The starting design was a 112-residue nanobody that sat against a helical patch of ClpS, the ATP-dependent Clp protease adapter protein, from Planctomycetia.

Target sequence: MSSPAITLPKTRPEEQTDTRTKRQPPYAVILHNDDLSTMEFVVTVLRKVFGYTVEKCVQMMLEAHNQNRCVVWTGTMELAELKADQIISCGPDPDRADQGAEPLRVSVEPAA

Starting nanobody: EVQLVESGGGLVQAGGSLRLSCVASGIILGNNLMAWYRQPPGNERDWVATIVYELKLYADSVKGRFTVSRDNAKNTLYLQMNSLEPEDTATYYCWDGENDIWGQGTLVTVSS

The predicted pose of the binder on its target:
């Protein structure tokens, strides 16, 4: 059984009367570099959580490795937190667990 | 200009083997993200195999029968296809994921 999904926050934001755009800014899910987990595991997690093509997941894995970080998803803060938790819930790479592998490192950051 | 040229296709009996080649010009393949796709007659293009650095990934339908490899001295990507089945009949395309460039394809026909 996979880990349970994180529920969205229960608190509603207050309505504002400002005439400016009221859209929430997007949030990014950031995958960070992980030299211990195998490339295959990283690709597997990205495919499982996001359903992207193999090539896209490979490109994201390579970007995280080469640039120390990769934006793997953007959207609302609540959905970004859910996606981050889904990545963490895949657990550590079983092929590296006896070497101290931990769940993949992710963060949620404002996109702009 | 970057070009990819596939070769090695042809007619083969079921159970037989073929090796496809994809020669690149205008780039050095190195450790680049490369892939093989195939398009069966009248159908959409399907992913077959991916190689990047030493990572090799395969579609479930070809695992254990197909092997992707490359020879950087010849700047060539290979697909070794063993135990061919009639369902493997398709035009096979080489794809360079770094430049998003496709070859023209090589036809493989597997007779029963």
């Amino acid at each position: 059984m996979s880990s349970p999904a994180i529920t969205l926050p229960k608190t509603r934001p207050e309505e504002q009367t400002d005439t400016r755009t009221k859209r929430q800014p997007p949030y990014a899910v950031i995958l960070h570099n992980d030299d211990l987990s195998t490339m295959e595991f990283v690709v597997t997690v990205l495919r499982k959580v996001f359903g992207y093509t193999v090539e896209k997941c490979v490109q994201m894995m390579l970007e995280a490795h080469n640039q120390n970080r990769c934006v793997v998803w953007t959207g609302t803060m609540e959905l970004a937190e859910l996606k981050a938790d889904q990545i963490i819930s895949c657990g550590p790479d079983p092929d590296r667990a006896d070497q101290g592998a931990e769940p993949l490192r992710v963060s949620v950051e404002p996109a702009a | 200009e970057v070009q990819l040229v596939e070769s090695g296709g042809g007619l083969v009996q079921a159970g037989g083997s073929l090796r496809l080649s994809c020669v690149a010009s205008g780039i050095i393949l190195g450790n680049n993200l490369m892939a093989w796709y195939r398009q069966p007659p009248g159908n959409e293009r399907d992913w077959v195999a991916t190689i990047v650095y030493e990572l090799k990934l395969y579609a479930d339908s070809v695992k254990g029968r197909f092997t992707v490899s490359r020879d950087n001295a010849k700047n060539t990507l290979y697909l070794q296809m063993n135990s061919l089945e009639p369902e493997d009949t398709a035009t096979y395309y080489c794809w360079d994921g770094e430049n998003d460039i496709w070859g023209q394809g090589t036809l493989v026909t597997v007779s029963s």

Every structure, gain and loss described here was computed rather than measured. Residues are numbered sequentially along each chain, not by an antibody scheme.

In CDR1, Leu33 rested against the target's Val58 and Gln59. From CDR2, Val52 met target Val58 and Leu62, Tyr53 met target Leu62, and Leu55 met target Met39 and Glu40. Framework Trp47 lay against target Val54, while framework Tyr37 hydrogen-bonded to target Glu55, which Trp95 of CDR3 also touched. Each swap was made in the best nanobody so far, called the reference.

## Design 1: positions 29 and 33

The model said that swapping leucines 29 and 33 to isoleucine weakened the interface. Leu29 had made no lasting contact, whereas Leu33 had touched target Val58 and Gln59. The variant could not be placed reliably, and neither swap could be blamed alone.

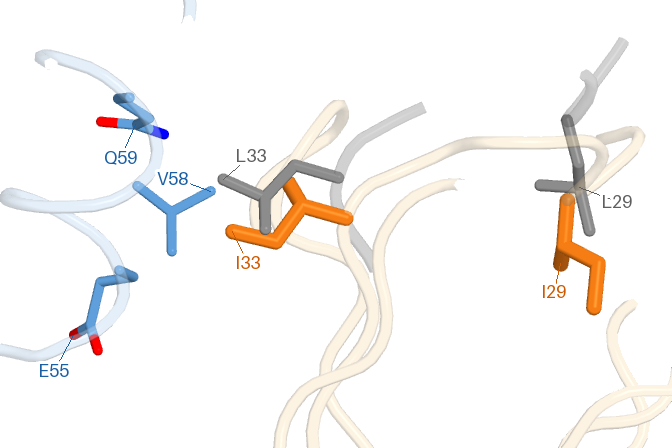
Leucines 29 and 33 to isoleucine, with old side chains gray, new ones orange, and target Glu55, Val58 and Gln59 blue. In every panel, a dashed line is a polar contact in that particular model; the text counts only contacts that most of the models share.

## Design 2: position 53

Tyrosine 53 to phenylalanine was predicted to bind more weakly than the reference. Tyr53 had leaned on target Leu62. The swap removed only a hydroxyl, suggesting that this group mattered, but no dependable pose showed how.

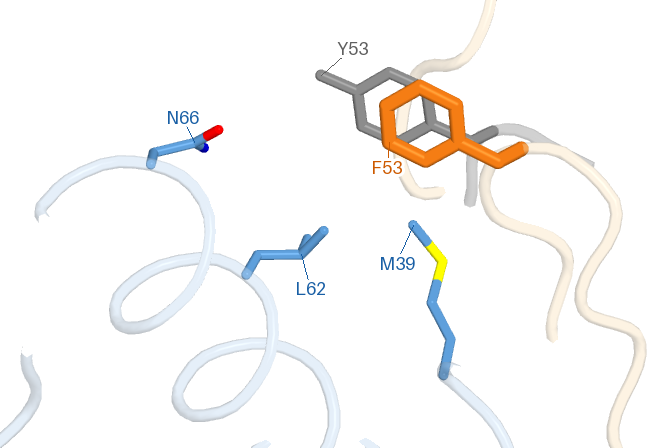
Tyrosine 53 to phenylalanine, with target Met39, Leu62 and Asn66.

## Design 3: positions 55 and 97

Swapping leucine 55 to threonine and glycine 97 to histidine was expected to leave a far weaker binder. Leu55 had covered target Met39 and Glu40, and Gly97 had grazed target Gln59. Lost nonpolar surface or added bulk could have been responsible, but the variant's placement was uncertain.

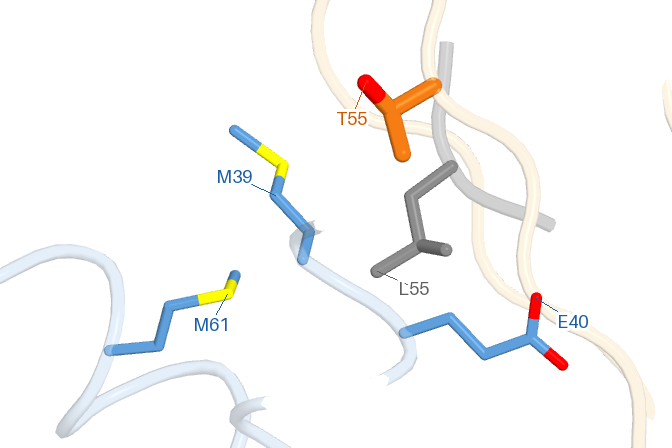
Leucine 55 to threonine, with target Met39, Glu40 and Met61.

## Design 4: position 57

Leucine 57 to serine was predicted to reduce affinity sharply. Leu57 had only brushed target Glu40, Val43, Val54 and Val58, yet without it no convincing pose emerged. Leucine may have sheltered this largely nonpolar patch in a way that small, polar serine could not.

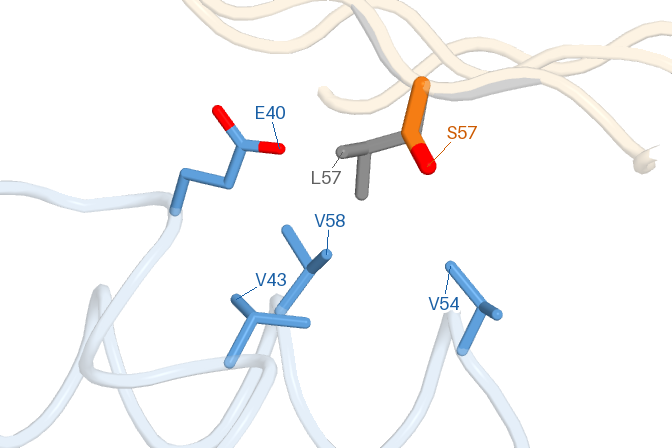
Leucine 57 to serine, overlaid on the reference pose, with target Glu40, Val43, Val54 and Val58.

## Design 5: positions 50 and 55

Threonine 50 to histidine with leucine 55 to histidine strongly disfavored the modelled complex. Thr50 had skimmed target Val54, and Leu55 had lain against target Met39 and Glu40. A polar ring may have fitted either site poorly, though the new contacts could not be established.

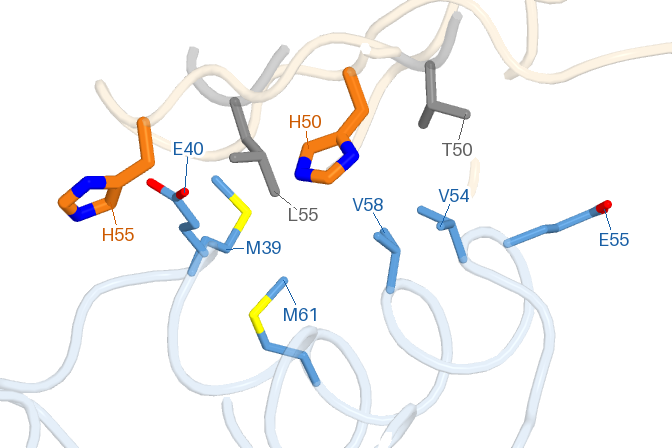
Threonine 50 and leucine 55 to histidine, with target Met39, Glu40, Val54 and Glu55.

## Design 6: position 53

After tyrosine 53 to serine, the binder showed a loss in predicted affinity. The ring that had met target Leu62 was gone, and the pose became uncertain. Since phenylalanine had also lost ground, the site seemed to use both the ring and its hydroxyl.

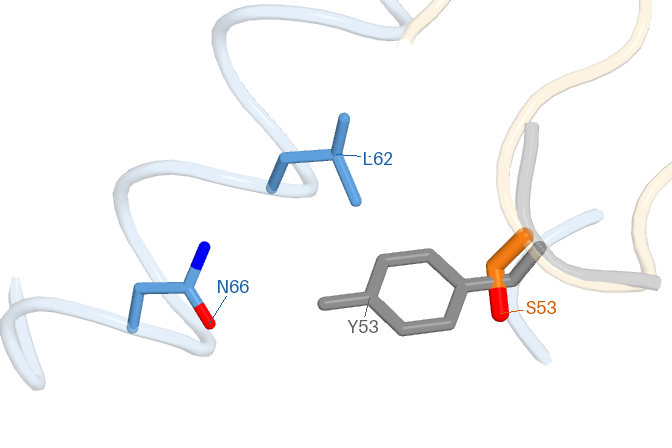
Tyrosine 53 to serine, overlaid on the reference pose, with target Leu62 and Asn66.

## Design 7: position 50

According to the model, threonine 50 to lysine greatly weakened the interface. Thr50 had lightly touched target Val54, and the variant had no trustworthy placement. Although target Glu55 offered an opposite charge nearby, lysine was perhaps too long for the space.

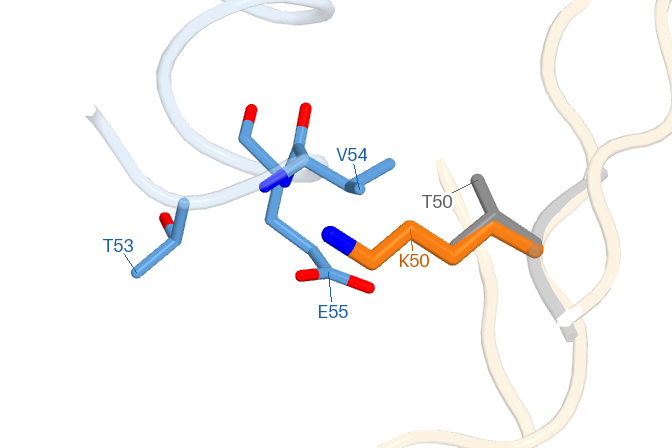
Threonine 50 to lysine, overlaid on the reference pose, with target Thr53, Val54 and Glu55.

## Design 8: position 57

Against the reference, still the starting design, leucine 57 to phenylalanine was computed to be weaker. Leucine's light contacts around target Val43 and Val54 gave way to an unresolved pose. Taken with serine, this suggested that shape mattered here as well as nonpolar character.

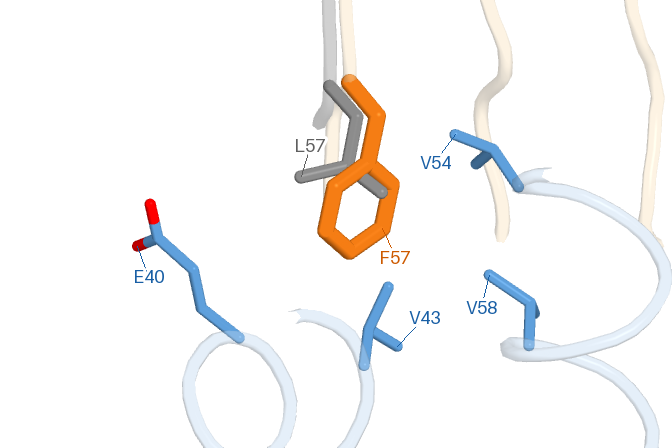
Leucine 57 to phenylalanine, with target Glu40, Val43, Val54 and Val58.

## Design 9: positions 33 and 97

Swapping leucine 33 to isoleucine and glycine 97 to threonine was predicted to give a stronger binder, which became the reference. Ile33 kept target Val58 but lost Gln59, while Thr97 traded glycine's faint contact with target Gln59 for packing against Glu55. That new contact was a plausible source of the gain, but neither swap was tested alone.

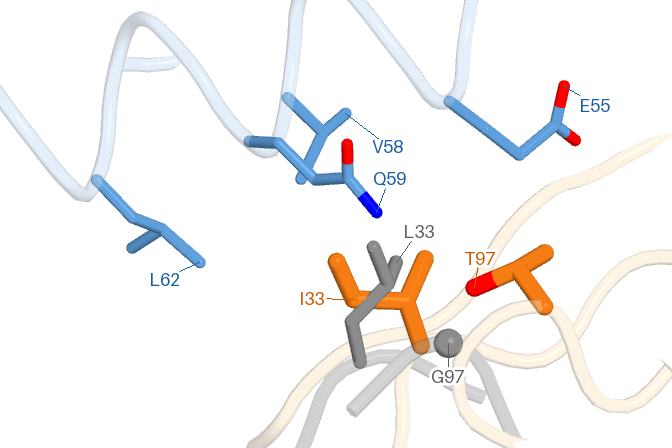
Leucine 33 to isoleucine and glycine 97 to threonine, with target Glu55, Val58, Gln59 and Leu62.

## Design 10: position 55

Leucine 55 to phenylalanine was predicted to reduce affinity relative to the new reference. Both side chains met target Met39, but the binder's Thr97 lost its contact with target Glu55. The larger ring may have disturbed the fit elsewhere in the interface.

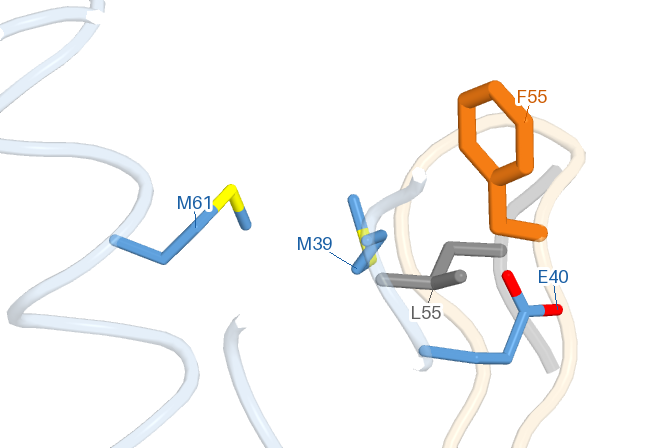
Leucine 55 to phenylalanine, with target Met39, Glu40 and Met61.

## Design 11: positions 50 and 97

Threonine 50 to tyrosine with threonine 97 to glutamine was expected to disfavor complex formation heavily. In the reference, Thr50 touched target Val54 and hydrogen-bonded to target Glu55, against which Thr97 also lay. The larger replacements may have crowded this area, though no reliable pose confirmed it.

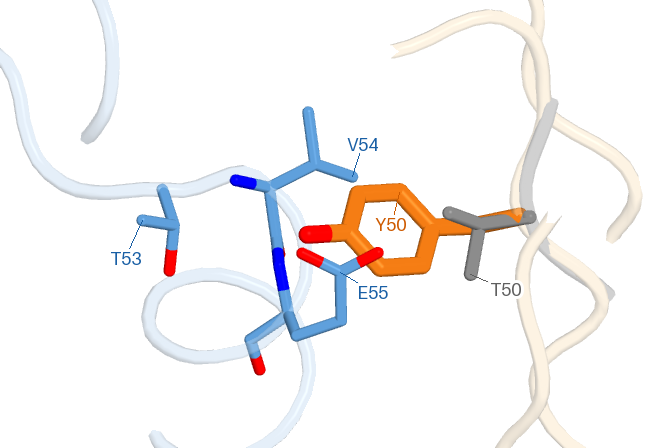
Threonine 50 to tyrosine, overlaid on the reference pose, with target Thr53, Val54 and Glu55.

## Design 12: positions 35 and 98

After alanine 35 to serine and glutamate 98 to threonine, the binder showed a large gain in computed affinity, and both swaps were kept. Ala35 had scarcely reached target Glu55, whereas Ser35 hydrogen-bonded to it. A hydroxyl can replace some of the water a carboxylate loses at an interface, which may explain the gain. Position 98 made no persistent contact before or after, although removing its negative charge could also have helped.

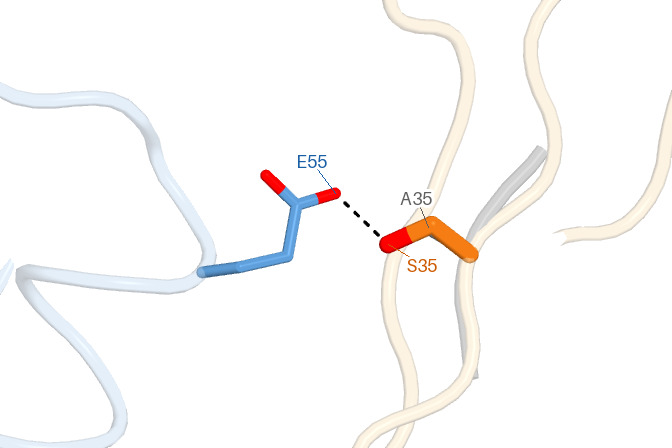
Alanine 35 to serine, with target Glu55.

## Design 13: position 97

The model said that threonine 97 to serine strengthened the interface, making this design the reference. Both residues lay against target Glu55, so the contacts did not explain the difference. Serine, lacking threonine's methyl group, may simply have fitted more easily.

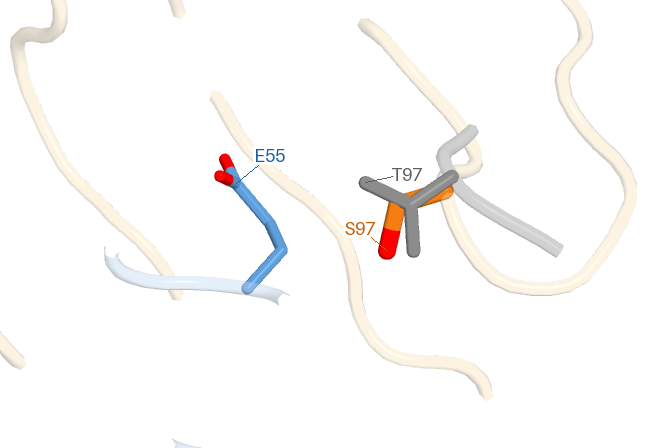
Threonine 97 to serine, with target Glu55.

## Design 14: positions 35 and 53

Serine 35 to alanine with tyrosine 53 to lysine was modelled as far weaker than the reference. The hydrogen bond from position 35 to target Glu55 disappeared, Lys53 did not maintain tyrosine's contact with target Leu62, and the binder shifted. Either loss could have contributed.

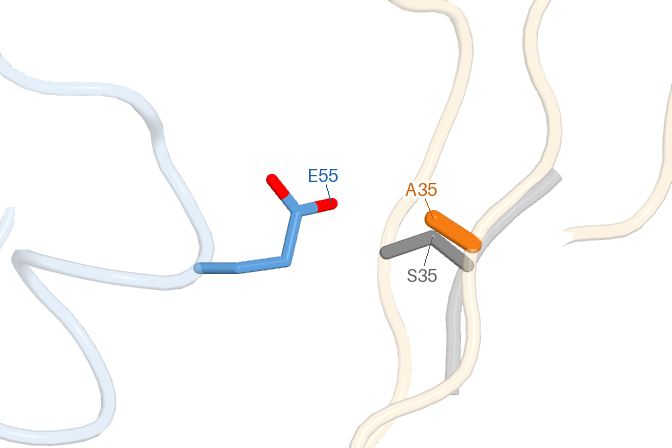
Serine 35 to alanine, with target Glu55.

## Design 15: position 55

Swapping leucine 55 to glutamate was expected to leave a much weaker binder. The new side chain kept target Met39 but lost target Glu40, plausibly through repulsion between like charges. The binder moved, bringing its Val52 and Leu57 onto target Met39 and its Lys63 into a salt bridge with target Glu40. These added contacts did not compensate.

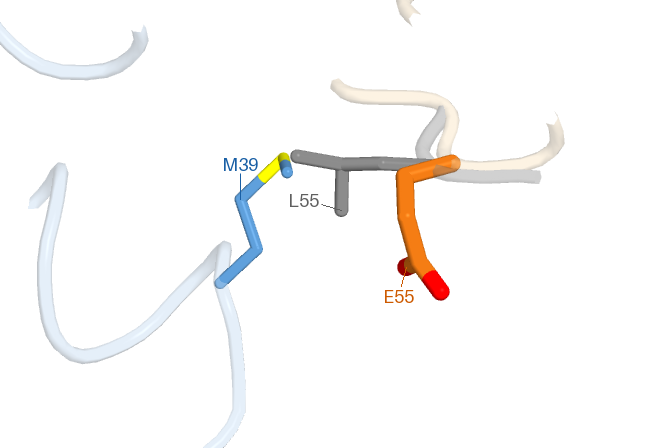
Leucine 55 to glutamate, with the old binder overlaid on the new pose beside target Met39.

## Design 16: position 97

Serine 97 to glycine was predicted to reduce affinity steeply. Glycine hardly reached target Glu55, and the binder's Tyr53 also came away from target Leu62. This single swap suggested that a side chain here helped seat the binder, perhaps also by limiting loop flexibility.

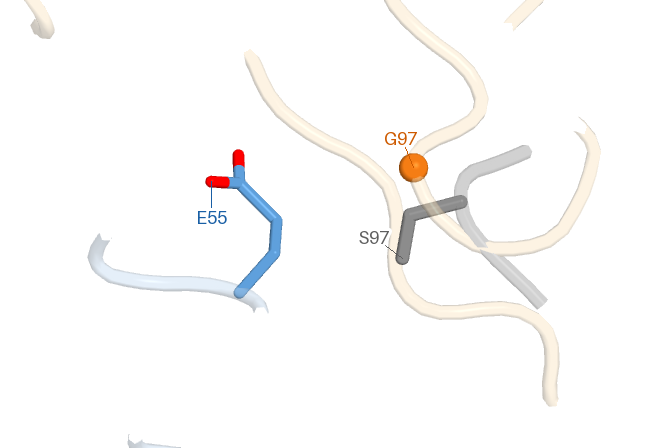
Serine 97 to glycine, with target Glu55.

## Design 17: position 97

Serine 97 to phenylalanine disfavored complex formation in the model. Phe97 kept serine's contact with target Glu55 and added target Gln59, so touching more of the target was not enough. A small hydroxyl probably suited these polar neighbors better than a bulky nonpolar ring.

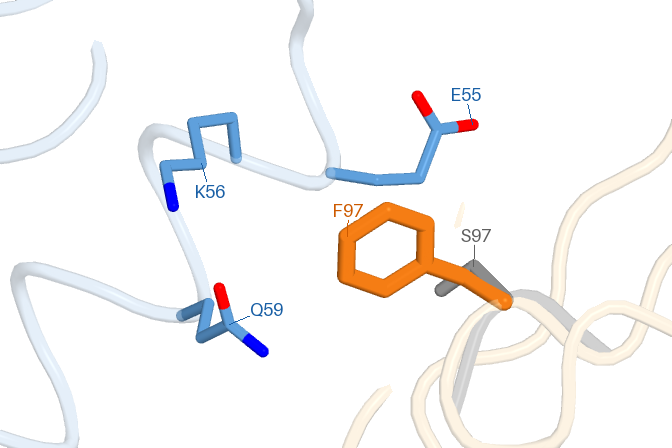
Serine 97 to phenylalanine, with target Glu55, Lys56 and Gln59.

## What the predictions favored

The best overall was design 13, with a confidently modelled interface and far stronger predicted binding than the start. It carried leucine 33 to isoleucine, alanine 35 to serine, glycine 97 to serine and glutamate 98 to threonine.

Final nanobody: EVQLVESGGGLVQAGGSLRLSCVASGIILGNNIMSWYRQPPGNERDWVATIVYELKLYADSVKGRFTVSRDNAKNTLYLQMNSLEPEDTATYYCWDSTNDIWGQGTLVTVSS

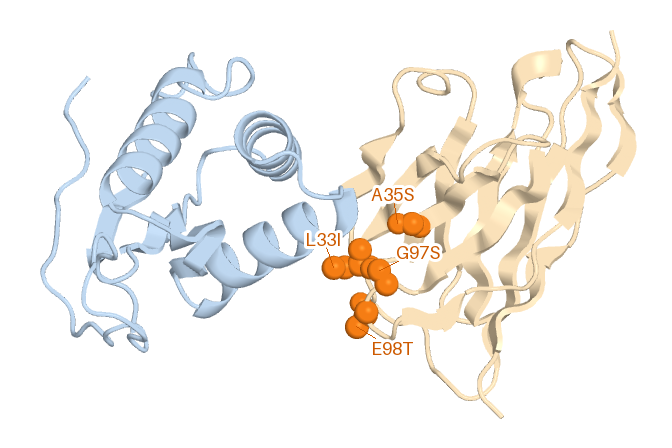
The final complex, with the target pale blue, the binder pale orange and side chains that differ from the start as orange spheres.

The predictions favored a binder that surrounded target Glu55, with hydrogen bonds from Ser35 and Tyr37 and packing from Ile33, Trp95 and Ser97. At binder position 97, small, polar serine did better than threonine, phenylalanine or glycine. At position 50, compact threonine was preferred: every design with something larger fared far worse, although only lysine was tried alone.

Elsewhere, the predictions favored mostly nonpolar packing. The binder's Trp47 and Thr50 met target Val54, its Ile33 and Val52 met target Val58, and its Tyr53, best left as tyrosine, met target Leu62. Leucine was the preferred side chain at binder positions 55 and 57, over target Met39, Glu40 and Val43. The changes to avoid there were an aromatic ring at either position, a small polar residue at 57, and a negative charge at 55 beside the target's Glu40.